# Antibody Fv variants against a thioesterase domain-containing protein

The target is a thioesterase domain-containing protein, with this sequence: MESDRNAAERMFEADDASRRLGMELLEAGDGAARVRMTVAGDMVNGHGIAHGGFVFTLADTAFACACNSHGPVTVAAGADITFVTSAKEGDELTAVATERTRFGRSGVYDVTVLRGDEVVAEFRGRSRTIQRTTEG

The starting Fv, numbered sequentially along each chain, is: VH: EVQLVQSGAEVKKPGSSVKVSCKASGYTMSSYYQSWVRQAPGQGLEWMGEILALNGGEYYAQKFQGRVTITADESTSTAYMELSSLRSEDTAVYYCARINLALLYLDYWGQGTLVTVSS VL: NFMLTQPHSVSESPGKTVTISCTRSSGSSFKFVAQWYQQRPGSAPTTVIYRNDERPSGVPDRFSGSIDSSSNSASLTISGLKTEDEADYYCQSYDLSSRDWVFGGGTKLTVL

All structures and binding outcomes here are computed predictions, not laboratory measurements.

## Round 1: light-chain Phe30Gly

Light-chain Phe30Gly is predicted to weaken binding relative to the starting design, which remains the incumbent. In CDR-L1, the phenylalanine lies against target Glu27, Ala28, Gly29 and Asp30, where a strand runs into a loop. The glycine variant has no reliable placement on the target. Removing the ring probably costs buried surface and may also loosen the CDR.

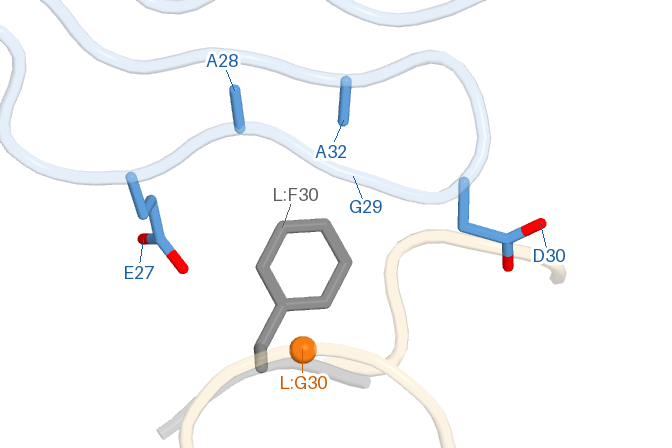
Light-chain Phe30Gly beside target Glu27 to Asp30, with the old side chain in gray, the new residue in orange and target residues in blue. These views use one predicted model apiece and draw its polar contacts as dashes; the text goes by what most predictions agree on, which may be fewer bonds.

## Round 2: light-chain Ser97Glu

Light-chain Ser97Glu ranks far worse than the incumbent. This CDR-L3 serine rests against target Asp30, and with glutamate the binding geometry becomes uncertain. A longer side chain may crowd the site while also bringing a negative charge close to the aspartate.

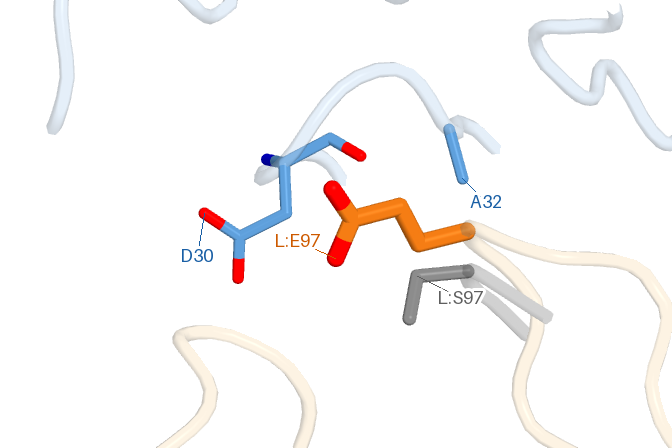
Light-chain Ser97Glu with target Asp30 and Ala32.

## Round 3: heavy-chain Tyr32Gly

Heavy-chain Tyr32Gly is predicted to diminish binding. The CDR-H1 tyrosine covers target Asp117 and Glu118, at another junction of loop and strand. The variant yields no dependable complex, plausibly because glycine cannot replace the broad surface that the ring offers these residues.

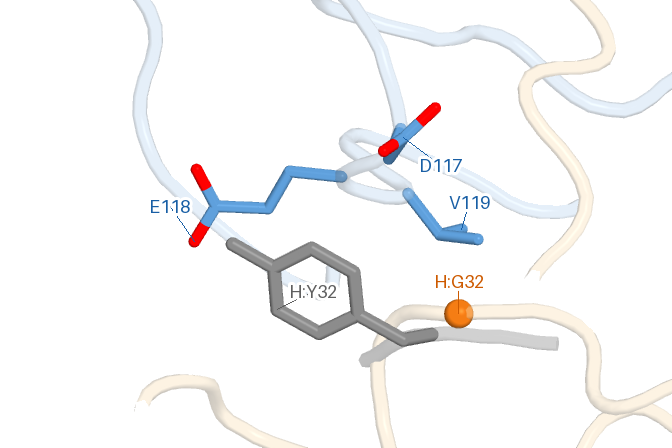
Heavy-chain Tyr32Gly near target Asp117, Glu118 and Val119.

## Round 4: light-chain Ser97Phe

Light-chain Ser97Phe is predicted to be severely damaging. The serine's contact with target Asp30 gives way to a poorly defined complex. Because uncharged phenylalanine fares badly just as glutamate does, limited room is a likelier common explanation than charge alone.

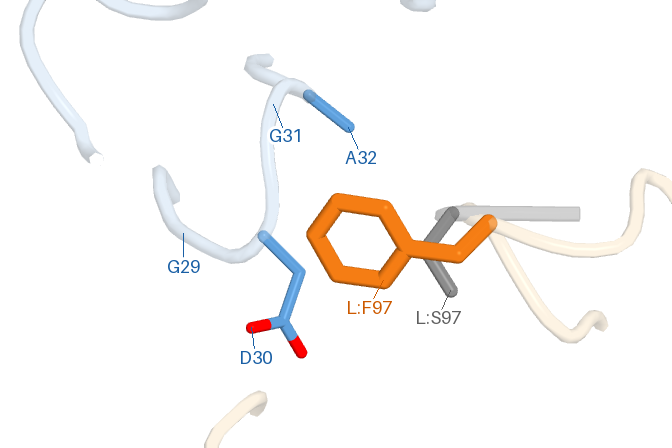
Light-chain Ser97Phe, overlaid on the earlier design's pose, with target Gly29 to Ala32.

## Round 5: heavy-chain Asn100His

With heavy-chain Asn100His, the Fv is predicted to bind far more weakly. The asparagine, in CDR-H3, sits against Asp117 in a target loop. No trustworthy arrangement emerges with histidine, whose larger ring may not fit where the compact amide does.

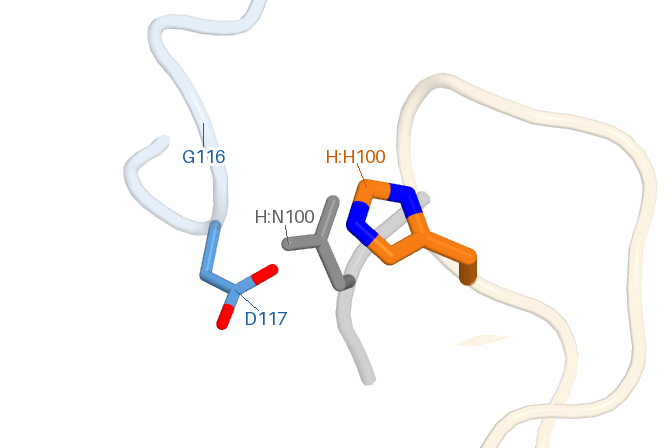
Heavy-chain Asn100His beside target Gly116 and Asp117.

## Round 6: light-chain Val33Glu

Light-chain Val33Glu is predicted to boost binding greatly, and this variant becomes the incumbent. The CDR-L1 valine makes no consistent contact with the target, whereas glutamate forms a salt bridge with target Arg34.

That arginine already meets heavy-chain Leu104 and light-chain Leu96, and hydrogen-bonds to the backbone of heavy-chain Ala102. The gain probably comes from supplying a countercharge to a basic residue that the Fv partly covers with nonpolar groups.

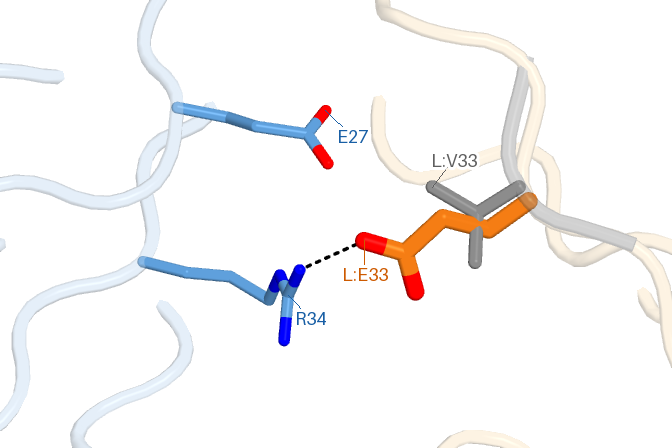
Light-chain Val33Glu with target Glu27 and Arg34.

## Round 7: heavy-chain Tyr33Arg and Leu52Tyr, light-chain Ser97Tyr

Together, heavy-chain Tyr33Arg, heavy-chain Leu52Tyr and light-chain Ser97Tyr rank far worse than the new incumbent. Before mutation, heavy-chain Tyr33 (CDR-H1) and Leu52 (CDR-H2) both lean on target Val119. The tyrosine also hydrogen-bonds to target Glu122, which the leucine touches. Light-chain Ser97 only grazes target Asp30 and Ala32.

The variant cannot be placed with confidence. Disturbed packing around target Val119 and added bulk at light-chain position 97 are both plausible causes, but their effects cannot be separated.

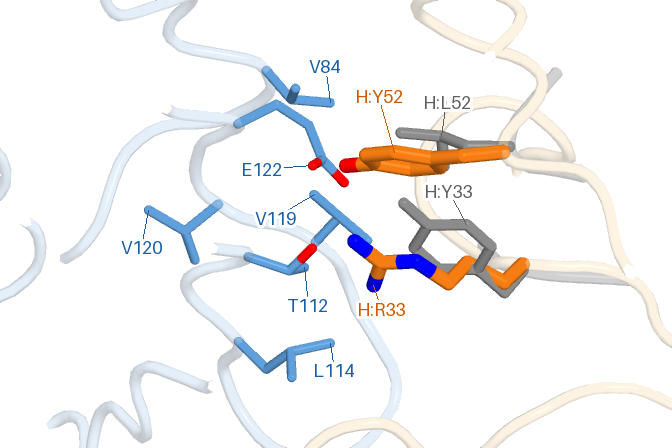
Heavy-chain Leu52Tyr and Tyr33Arg, overlaid on the earlier design's pose, near target Val119 and Glu122.

## Round 8: heavy-chain Tyr59Phe and Asp107Thr, light-chain Arg99Asn

Combining heavy-chain Tyr59Phe and Asp107Thr with light-chain Arg99Asn is predicted to weaken binding sharply. In the incumbent, heavy-chain Tyr59 (CDR-H2) lies against target Arg100 and hydrogen-bonds to target Asp110. Heavy-chain Asp107 (CDR-H3) is near the similarly charged target Asp117, and light-chain Arg99 (CDR-L3) contacts target Thr98.

The variant's contacts are too uncertain to read. Phenylalanine lacks the tyrosine hydroxyl and asparagine lacks arginine's reach, losses that may outweigh any relief of repulsion by threonine. No single mutation can be blamed.

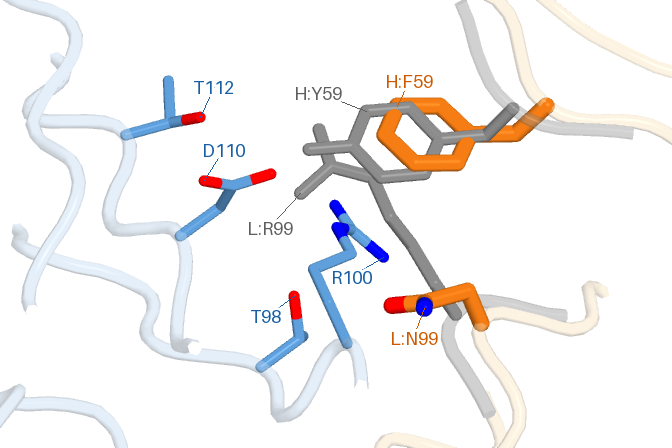
Heavy-chain Tyr59Phe and light-chain Arg99Asn with target Thr98, Arg100 and Asp110.

## Round 9: heavy-chain Asn100Gly

Heavy-chain Asn100Gly is predicted to be highly damaging. It removes the side chain that meets target Asp117, and no convincing binding mode remains. Since both a larger and a smaller residue do poorly, asparagine seems to offer a particular fit, perhaps also supporting the shape of CDR-H3.

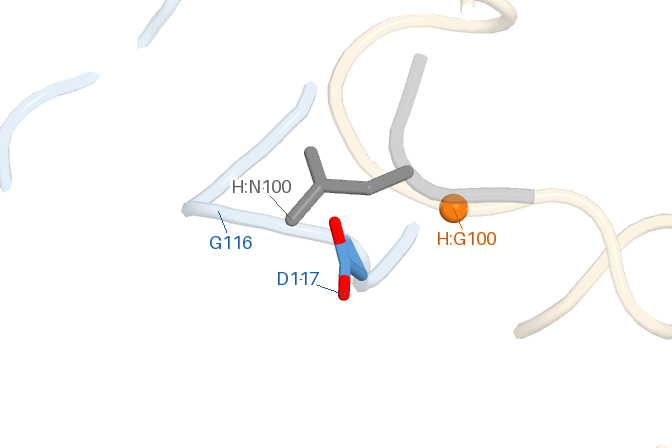
Heavy-chain Asn100Gly next to target Gly116 and Asp117.

## Round 10: heavy-chain Leu103Asp

Heavy-chain Leu103Asp is predicted to strengthen binding and joins light-chain Val33Glu in the incumbent. The CDR-H3 leucine has no persistent target contact, while aspartate makes a salt bridge with target Arg36. Neighbouring heavy-chain Ala102 also gains a backbone hydrogen bond to that arginine and contact with target Thr94.

Target Arg34 and Arg36 lie along the same strand, and each now has an acidic partner. The new charge pair may also help seat the tip of CDR-H3.

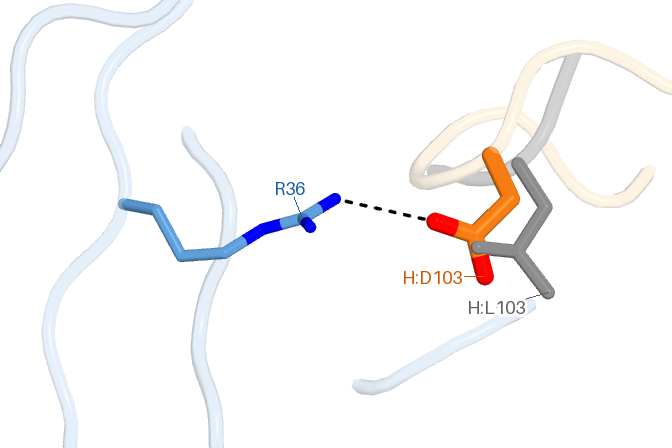
Heavy-chain Leu103Asp with target Arg36.

## Round 11: heavy-chain Tyr59Gly and Leu101Ile, light-chain Arg51Leu

The variant carrying heavy-chain Tyr59Gly and Leu101Ile with light-chain Arg51Leu is predicted to bind much more weakly. The incumbent's heavy-chain Tyr59 hydrogen-bonds to target Asp110, and heavy-chain Leu101 (CDR-H3) nestles against target Val96, Thr112 and Leu114. Light-chain Arg51 (CDR-L2) puts a positive charge near target Arg36.

The mutated complex is ill defined. Losing the tyrosine, or moving the leucine's branch point closer to the backbone, could cancel any benefit of removing that charge, although the individual contributions are unknown.

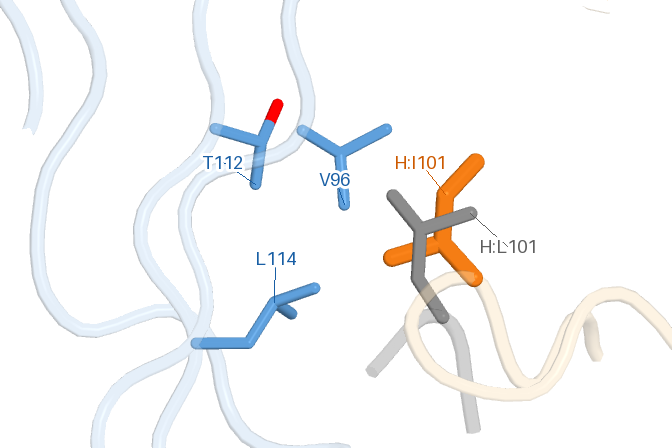
Heavy-chain Leu101Ile with target Val96, Thr112 and Leu114.

## Round 12: light-chain Leu96Asp

Light-chain Leu96Asp is predicted to diminish binding greatly. This CDR-L3 leucine fits against target Glu27, Ala32, Ala33 and Arg34, and the aspartate variant finds no assured position. Despite the nearby arginine, the site appears to suit nonpolar packing. A carboxylate would probably have to shed water there and approach target Glu27.

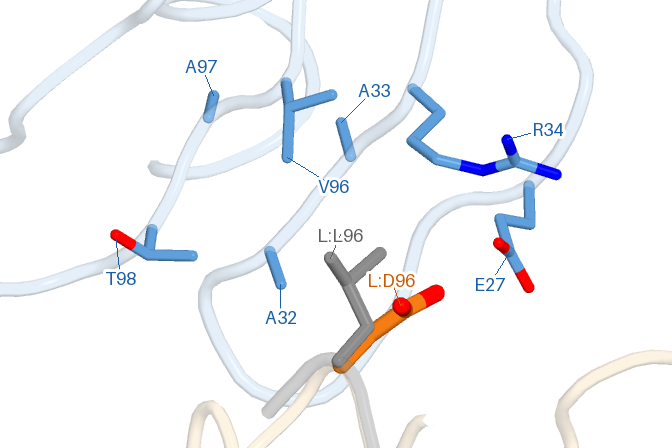
Light-chain Leu96Asp, overlaid on the earlier design's pose, with target Glu27, Ala32, Ala33 and Arg34.

## Round 13: heavy-chain Asn55Asp, Arg98Ser and Leu101Ile

Heavy-chain Asn55Asp, Arg98Ser and Leu101Ile together rank far worse. In the incumbent heavy chain, Asn55 (CDR-H2) brushes target Glu122, Arg98 (CDR-H3) forms a salt bridge with target Asp117, and Leu101 covers target Val96, Thr112 and Leu114.

With no reliable structure for the variant, added repulsion, a lost salt bridge and altered packing all remain candidate causes. Heavy-chain Leu101Ile also appears in round 11, but neither round isolates it.

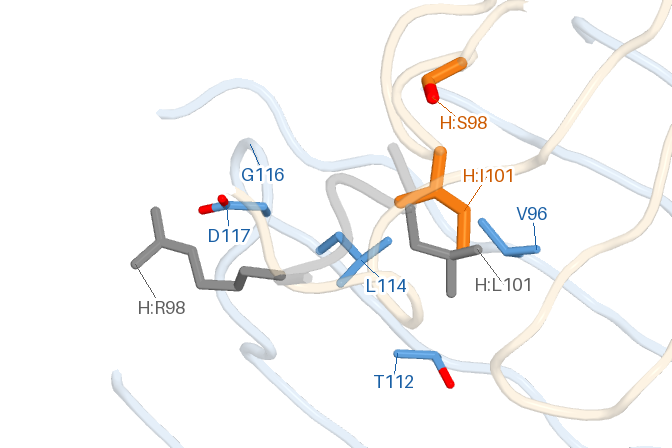
Heavy-chain Leu101Ile and Arg98Ser with target Val96, Thr112, Leu114 and Asp117.

## Round 14: light-chain Phe30Tyr, Arg51Ser and Ser97Gly

Light-chain Phe30Tyr, Arg51Ser and Ser97Gly are predicted to be tolerated as a set, ranking about level with the incumbent, which stays. The tyrosine keeps the phenylalanine's contacts with target Glu27 and Gly29 and exchanges target Ala28 for Asp30. Light-chain Ser51 removes the like charge near target Arg36 without making a lasting contact. Light-chain Gly97 only skims target Asp30 and Ala32, where serine rests on the aspartate. Nearby, light-chain Lys31 gains a hydrogen bond to the backbone of target Leu26.

This is consistent with a preference for a ring at light-chain position 30 and a small residue at 97, though gains and losses could be offsetting each other.

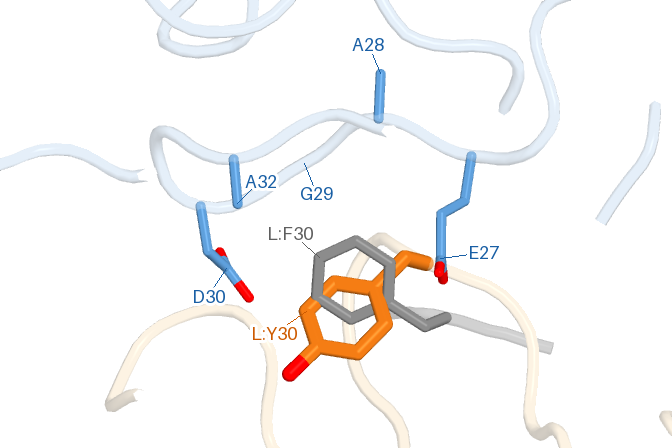
Light-chain Phe30Tyr beside target Glu27 to Asp30.

## Round 15: light-chain Leu96Trp

Light-chain Leu96Trp is predicted to weaken binding severely. Leucine's fit against target Glu27 and Ala32 to Arg34 is replaced by an uncertain interface. Taken with the aspartate result, this suggests that the site needs moderate size as well as nonpolar character, and that an indole is too large.

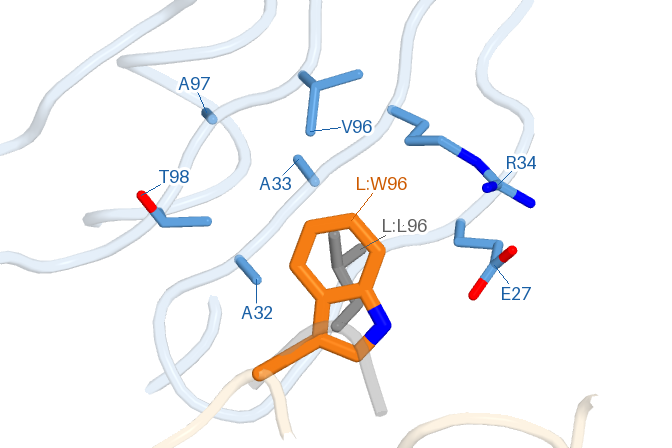
Light-chain Leu96Trp with target Glu27, Ala32, Ala33 and Arg34.

## Round 16: heavy-chain Ser31Thr and Gly57Asn, light-chain Ser98Leu

The combination of heavy-chain Ser31Thr and Gly57Asn with light-chain Ser98Leu is predicted to be advantageous and is carried forward. Heavy-chain Thr31 (CDR-H1) preserves serine's backbone-to-backbone hydrogen bond with target Val119 and, with an extra methyl group, adds packing against target Val84 and Thr85. Heavy-chain Asn57 (CDR-H2) hydrogen-bonds to target Arg100 and Glu122, where glycine makes no stable contact. An amide both accepts and donates hydrogen bonds, which suits these oppositely charged partners.

Light-chain position 98, in CDR-L3, has no regular target contact before or after. The contacts therefore point toward the heavy-chain mutations, but the gain can be assigned only to the set.

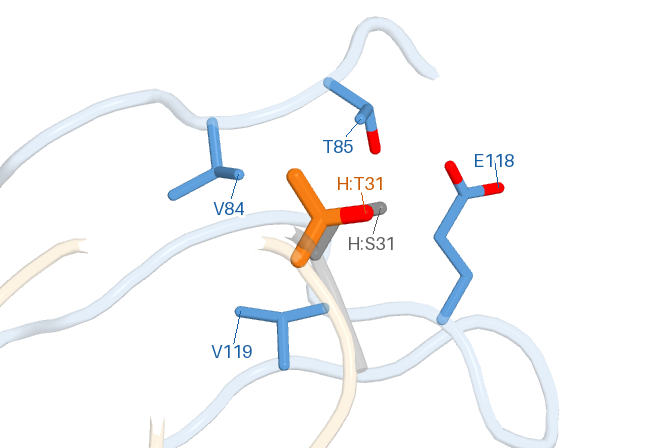
Heavy-chain Ser31Thr with target Val84, Thr85 and Val119.

## The best-ranked design

The final incumbent ranks far better than the start. It carries heavy-chain Ser31Thr, Gly57Asn and Leu103Asp, and light-chain Val33Glu and Ser98Leu.

Its sequence is: VH: EVQLVQSGAEVKKPGSSVKVSCKASGYTMSTYYQSWVRQAPGQGLEWMGEILALNGNEYYAQKFQGRVTITADESTSTAYMELSSLRSEDTAVYYCARINLADLYLDYWGQGTLVTVSS VL: NFMLTQPHSVSESPGKTVTISCTRSSGSSFKFEAQWYQQRPGSAPTTVIYRNDERPSGVPDRFSGSIDSSSNSASLTISGLKTEDEADYYCQSYDLSLRDWVFGGGTKLTVL

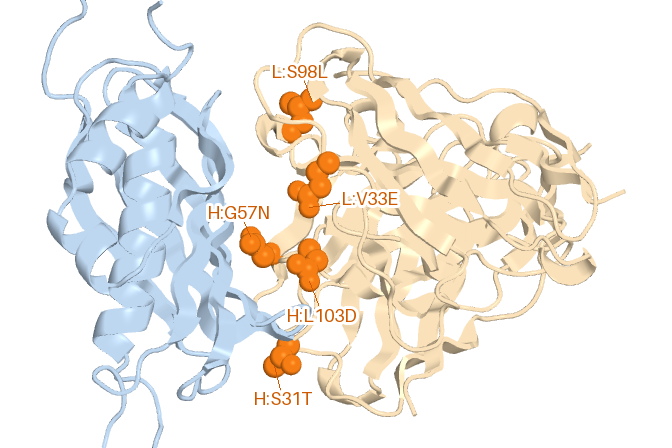
The whole final complex, with the target in pale blue, the Fv in pale orange and side chains that differ from the start as orange spheres.

## What this target wants from a binder

The predictions most clearly favor acidic partners for target Arg34 and Arg36, supplied by light-chain Glu33 and heavy-chain Asp103. They also favor aromatic rings at light-chain position 30 and heavy-chain position 32, a medium-sized nonpolar residue such as leucine at light-chain 96, a small residue at light-chain 97, and asparagine at heavy-chain 100.

Other preferences rest on modelled contacts and combined mutations, so they are less certain. On the heavy chain, these are Tyr33 and Leu52 over target Val119, Leu101 against target Val96 and Leu114, Arg98 opposite target Asp117, and Thr31 beside target Val84. Heavy-chain Asn57 and Tyr59 provide hydrogen-bonding groups for the target's charged patch of Arg100, Asp110 and Glu122.

The predictions argue against bulky or acidic residues at light-chain positions 96 and 97, glycine in place of light-chain Phe30 or heavy-chain Tyr32, and either histidine or glycine at heavy-chain 100. Like charges remain near heavy-chain Asp107 and light-chain Arg51, but neither residue is mutated alone, and no variant that replaces one is predicted to bind more tightly.